The binder covered a patch on a putative beta-D-galactosidase from Eubacteriales where a loop ran out of a helix and into a beta strand. The surface mixed nonpolar side chains with acidic ones and exposed backbone.

The target sequence was: MIFDKAQNMAQYYEGAPLLEKCAEFIRIFEAQNLPDGAYEIDGERVFANIQSYRTGPQTPESRFEAHKKYIDVQYIVSGIEKIRWAKLGDLTQVEERYSKGQDIAFYTGDSRFDFVLTKGTFLMLYPQDAHMPGISDEKDVNVRKIVFKIAANG

The starting design, a 65-residue minibinder, was: METEEFFRKLDRFAEKHGPRFYRSIRGFKEAVRELADRNPPEEAAPEIERRMKVFYAWLKSKAAQ

The two are predicted to dock like this:
């Protein structure tokens, strides 16, 4: 995983060239005030979802998730979100939806780290990075974020 | 323009320009329905109108690429 401010995103382009398309989209989003929804950026290689929701505490129904086909780049537009992280290999799979054509599986286990994302920060999550999003840091707040999907090579 | 009339306009856009727009049009419709479901019509209507203009401009710009 990579956790940084979006202004530093270019430092990572050599290792993840498609990340530059995410940075370009952020500029378009800010200039045009794009609404929540889904956006194709570069075919099936890069796309984005702009979404809004309220954070909440972890519950017994909370699960870690991971993806095989896509790398997540989660960018906070406004609000504060805690995203819990663990190594995928340290967790127990409880559901997979790959057989249903969805790029997601769900896991239980203990968090290794918690990332507190604020305005203008991003968290890049590779297929081995399991994450539990939507968690309140200190109190429940409204979050607006862009979730980019970047095709994983292999 | 009424929301359902605009949704039909989006469907015609997708028919003309191809399936690469299906994800974005579906996502836009879902976001507008959610906004309308969670807010009084008087508050939702101005924001829906703003979103329709911005989204359609983005679609046209994308189709020109």
């Amino acid at each position: 995983m990579i956790f940084d401010k979006a202004q530093n995103m270019a430092q990572y382009y050599e290792g993840a060239p498609l990340l530059e398309k995410c940075a370009e989209f952020i500029r378009i989003f800010e200039a045009q005030n794009l609404p929540d929804g889904a956006y194709e950026i570069d075919g099936e290689r890069v796309f984005a979802n702009i979404q809004s929701y309220r954070t909440g505490p972890q519950t017994p129904e909370s699960r870690f998730e991971a993806h095989k086909k896509y790398i997540d780049v989660q960018y906070i537009v406004s609000g504060i979100e805690k995203i819990r992280w663990a190594k995928l290999g340290d967790l127990t799979q409880v559901e997979e939806r790959y057989s249903k054509g969805q790029d997601i599986a769900f896991y239980t286990g203990d968090s290794r780290f918690d990332f507190v994302l604020t305005k203008g920060t991003f968290l890049m999550l590779y297929p081995q990075d399991a994450h539990m999003p939507g968690i309140s840091d200190e109190k429940d707040v409204n979050v607006r974020k862009i979730v980019f999907k970047i095709a994983a090579n292999g | 323009m009424e929301t359902e009339e605009f949704f039909r306009k989006l469907d015609r856009f997708a028919e003309k320009h191809g399936p690469r727009f299906y994800r974005s049009i579906r996502g836009f419709k879902e976001a507008v329905r959610e906004l309308a479901d969670r807010n009084p019509p008087e508050e939702a209507a101005p924001e829906i109108e703003r979103r329709m203009k911005v989204f359609y401009a983005w679609l046209k710009s994308k189709a020109a690429q």

All structures were models, and every effect on binding described here came from computation rather than experiment.

The binder's second helix lay along target residues P35 to E40, with an arginine reaching to E44 and F47. Its third helix faced the target's N33 to P35 and Y39 to I41. Each variant was made from the running best, initially the starting design, and compared with it.

K62L, in the binder's third helix, greatly reduced predicted binding. The lysine had rested against the target's E40, formed a salt bridge with it and donated a hydrogen bond to the backbone of I41. The variant could not be placed reliably on the target, plausibly because leucine offers neither a charge nor a side-chain donor.

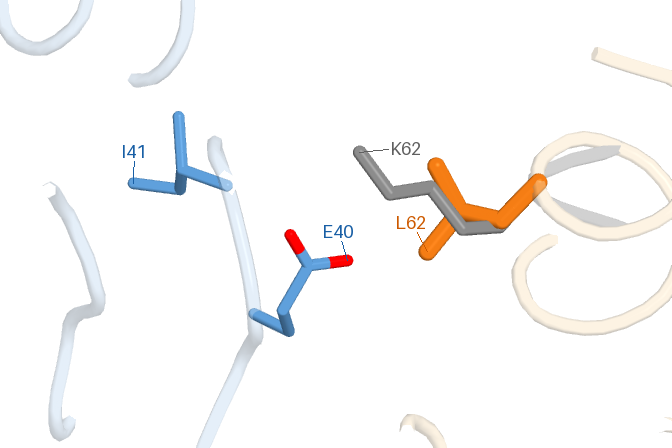
K62L overlaid on the earlier pose, with the old side chain gray, the new one orange and target residues E40 and I41 blue. These views use one predicted model apiece and draw its polar contacts as dashes; some don't hold up in repeat predictions, and the text doesn't count them.

F55K, on the same helix, was predicted to destabilize the complex severely. The phenylalanine had packed against the target's Y39, whereas the lysine variant had no dependable binding mode. A flexible, charged side chain was probably a poor partner for that aromatic ring.

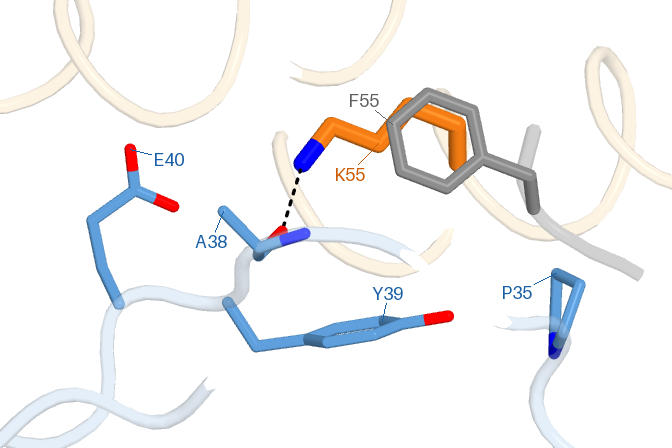
F55K beside target residues P35, A38, Y39 and E40.

Together, F55V and W58L underperformed badly in silico. Both original rings had touched the target's Y39, and binder W58 had also covered L34. The replacements were still hydrophobic but smaller, and the pose became uncertain. Lost aromatic surface was a likely cause, though the pair could not show how much each mattered.

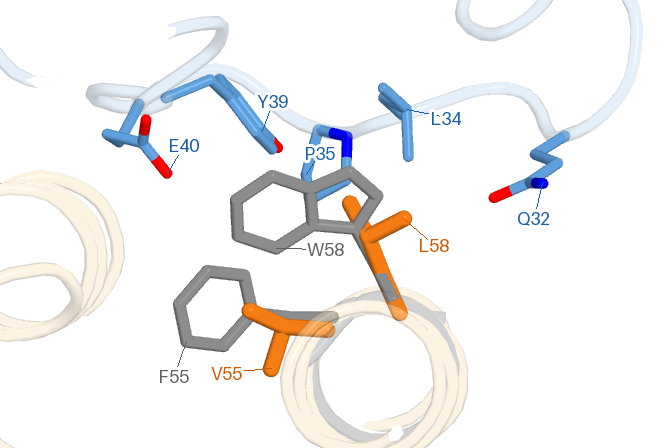
F55V and W58L overlaid on the earlier pose, near target Q32, L34, P35, Y39 and E40.

With R50H, predicted binding fell sharply. From the third helix, the arginine had hydrogen-bonded to the backbone of N33 in the target's loop. Histidine can also donate a hydrogen bond but may have been too short, and no convincing complex emerged.

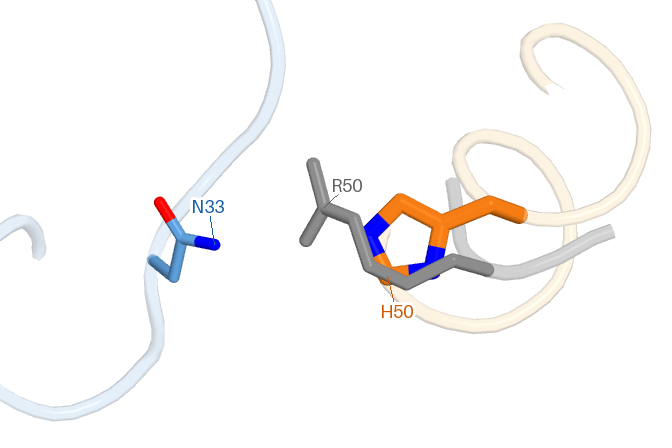
R50H next to target N33.

W58I on its own was predicted to be strongly destabilizing. The tryptophan had spanned the target's L34 and Y39, and with isoleucine the binder had no well-defined position. Hydrophobicity alone seemed insufficient where a broad, flat ring had been.

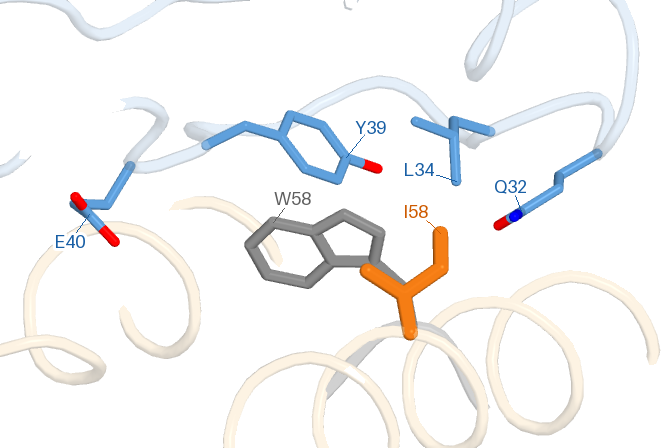
W58I overlaid on the earlier pose, with target Q32, L34, Y39 and E40.

A31V, in the second helix, underperformed by a wide margin in silico. The alanine had sat against the target's D36, and the valine variant gave no trustworthy pose. There may have been too little room beside the loop for a branched side chain, which is also less favorable in a helix.

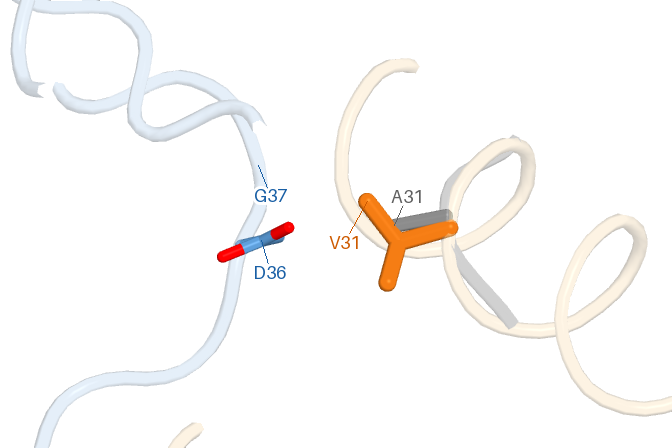
A31V overlaid on the earlier pose, beside target D36 and G37.

Predicted binding was much reduced by K62E. This put a carboxylate where the lysine had engaged the target's E40 and the backbone of I41, and the binding mode became unclear. Repulsion from E40 was plausible, but the leucine result suggested that losing the positive donor was costly enough.

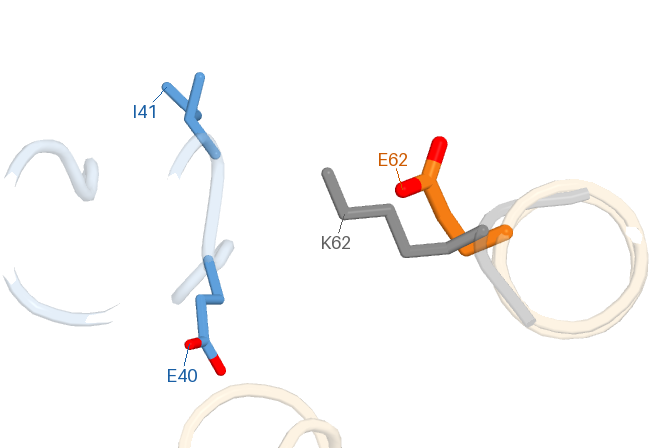
K62E with target E40 and I41.

R23T was predicted to destabilize the complex greatly. This second-helix arginine had lain against the target's A38 and F47 while forming a salt bridge with E44. Threonine, short and neutral, was unlikely to do either job, and the variant could not be positioned with confidence.

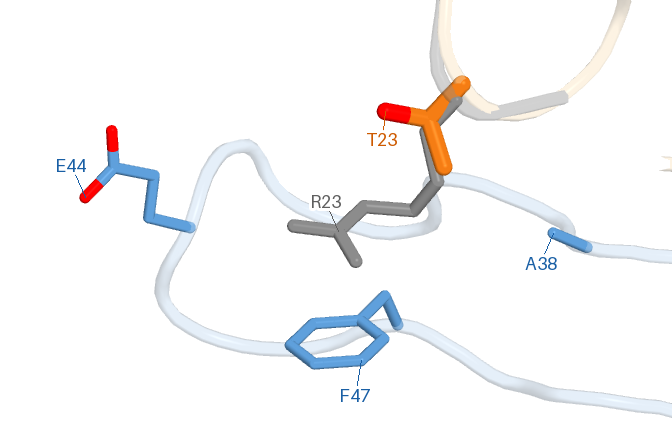
R23T among target A38, E44 and F47.

The W58N variant fell far behind the running best in silico. A small polar amide replaced the ring that had covered the target's L34 and Y39, and no reliable pose remained. Asparagine presumably offered too little nonpolar surface for these partners.

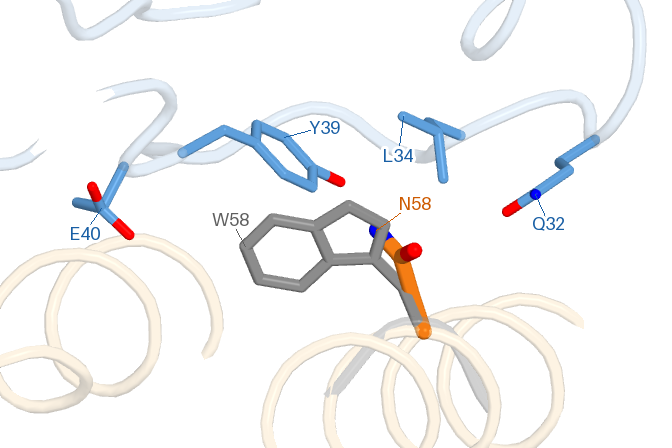
W58N overlaid on the earlier pose, near target Q32, L34, Y39 and E40.

W58Q also cut predicted binding drastically. Glutamine reaches further than asparagine, yet the pose was again unresolved. Extra length apparently could not substitute for an aromatic face against the target's L34 and Y39.

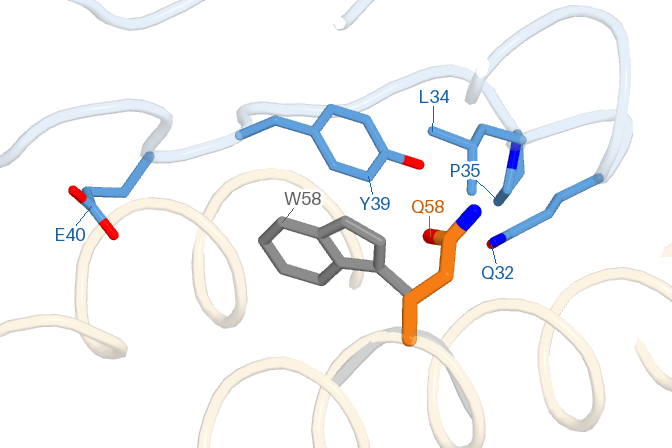
W58Q overlaid on the earlier pose, with target Q32, L34, P35, Y39 and E40.

I25V, in the binder's second helix, greatly improved predicted binding and became the running best. Neither isoleucine nor valine touched the target consistently. Elsewhere, a hydrogen bond to the backbone of the target's E40 was gained by binder K62 and lost by binder S24. Removing a methylene may have adjusted how the binder's helices packed, but the contacts did not explain so large a gain.

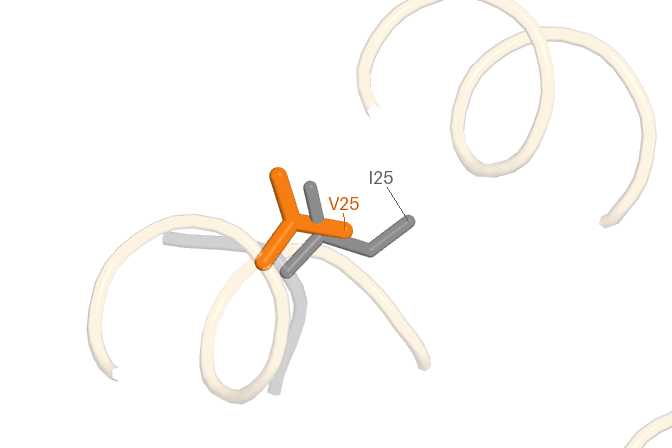
I25V, with no target residue close enough to be drawn.

Combining R50N with F55V was predicted to be highly destabilizing. The asparagine made no lasting target contact where arginine had bonded to the backbone of N33, and the valine only grazed the target's P35 instead of packing on Y39. Binder F28 shifted from the target's P35 to G37 and Y39, perhaps filling vacated space. Binder R23 lost the target's A38, and binder K62 lost its bond to the E40 backbone. Both shorter side chains had given up their partners, so neither could be singled out.

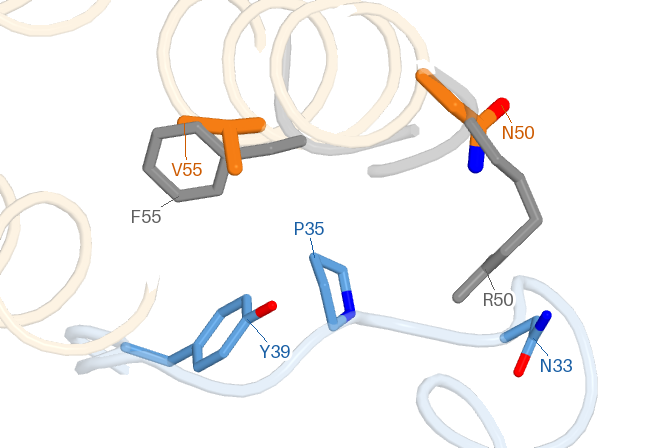
R50N and F55V near target N33, P35 and Y39.

W58Y with K62R outperformed the running best in silico, and both were carried forward alongside I25V. The tyrosine kept the packing on the target's L34 and Y39 and added I28 in the target's helix. The arginine retained the salt bridge and backbone hydrogen bond to E40, but not the packing against it or the bond to I41. Binder S24 regained the target's E40 backbone, while binder V54 lost P35. Unlike earlier replacements at these positions, these preserved the aromatic ring and the positive charge. That probably made them compatible, although the gain could not be assigned to either one.

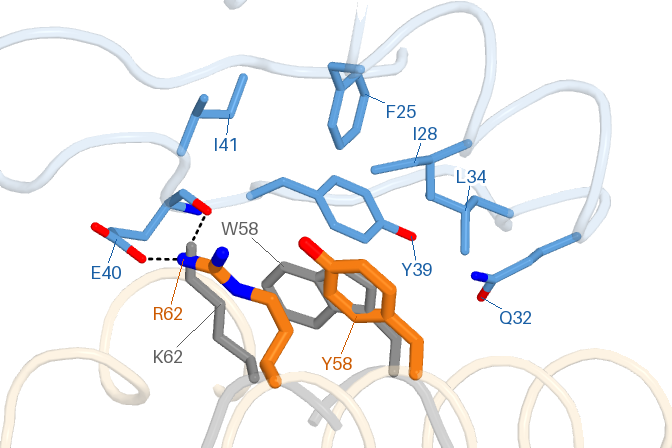
W58Y and K62R with target F25, I28, Q32, L34, Y39, E40 and I41.

A31I lowered predicted binding steeply. As with valine, replacing the alanine that had rested on the target's D36 left no credible pose. This reinforced the inference that the site had little tolerance for bulky, branched side chains.

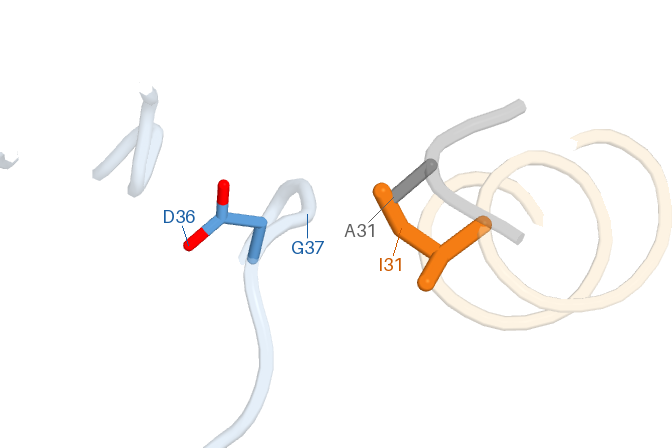
A31I beside target D36 and G37.

In silico, R23V underperformed heavily. The arginine had contacted the target's A38, F47 and E44, and the valine variant had no settled placement. Since polar threonine and nonpolar valine fared alike, the position probably needed length, positive charge or both.

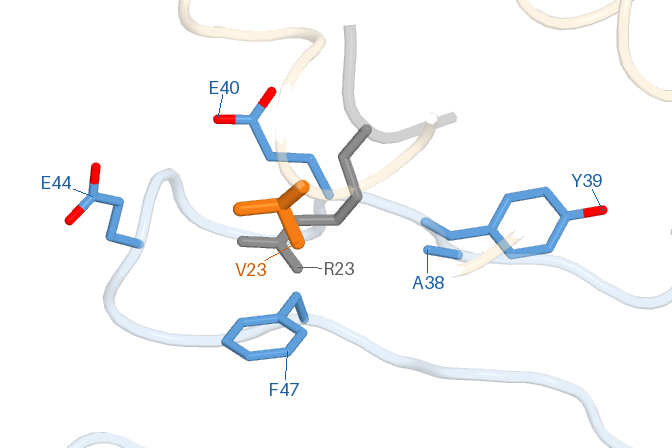
R23V with target A38, Y39, E40, E44 and F47.

L35F, in the binder's second helix, was predicted to stabilize the complex and joined the running best. Neither side chain made a persistent contact with the target, so the contacts offered no explanation. The larger ring may have improved packing within the binder.

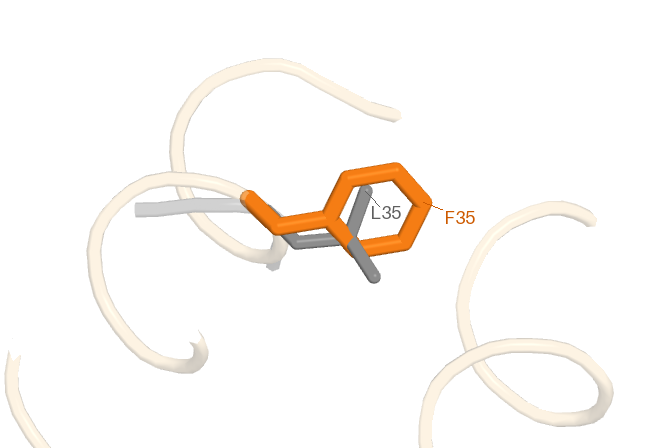
L35F, with no target residue near enough to be shown.

Predicted binding was reduced by R51Y, in the third helix. Tyrosine packed on the target's P35, as arginine had. Binder R20 gained contact with the target's E40, and binder Y58 gained packing on F25 and a hydrogen bond to the E40 backbone. However, binder R23 lost the target's A38, binder F28 lost P35, and binder R62 lost the E40 backbone. The rigid ring may have nudged the binder into a less favorable fit despite the new contacts.

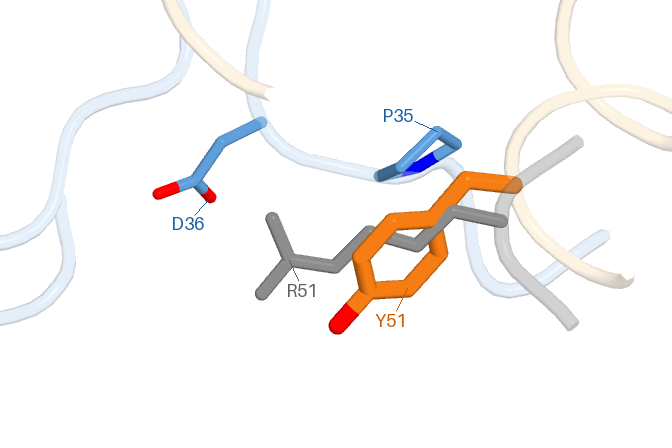
R51Y next to target P35 and D36.

The best design overall carried I25V, L35F, W58Y and K62R, and far outperformed the starting design in silico. Its interface was modelled with confidence, and in that model binder V54 again touched the target's P35 and binder R62 reached the backbone of I41.

Its sequence was: METEEFFRKLDRFAEKHGPRFYRSVRGFKEAVREFADRNPPEEAAPEIERRMKVFYAYLKSRAAQ

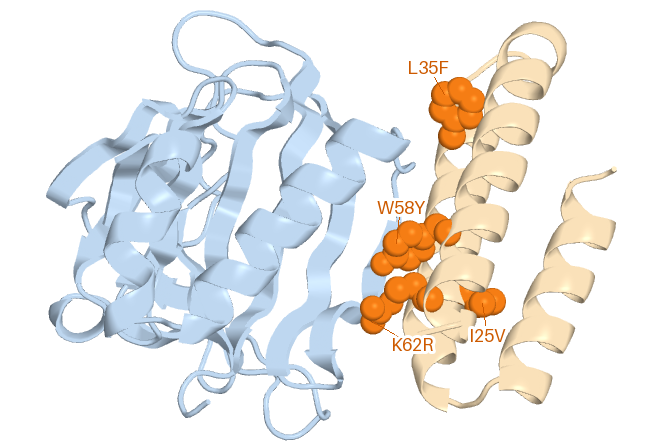
The whole final complex, with the target pale blue, the binder pale orange and side chains that differ from the start as orange spheres.

For this target, the predictions favored aromatic side chains over the nonpolar patch: binder F55 against Y39, and a tyrosine or tryptophan at binder position 58 across L34 and Y39. Around that patch they favored long, positive side chains, with binder R23 at the target's E44, R50 at the N33 backbone, and arginine or lysine at position 62 by E40. Binder F28, R51 and V54 covered the target's P35, and binder S24 bonded to the backbone of A38 and E40, though of these only R51 was varied. Alanine was preferred at binder position 31, against the target's D36, while V25 and F35 helped without steadily touching the target. The changes to avoid were nonaromatic replacements at binder positions 55 and 58, shorter, neutral or acidic ones at 23, 50 and 62, branched bulk at 31, and tyrosine at 51.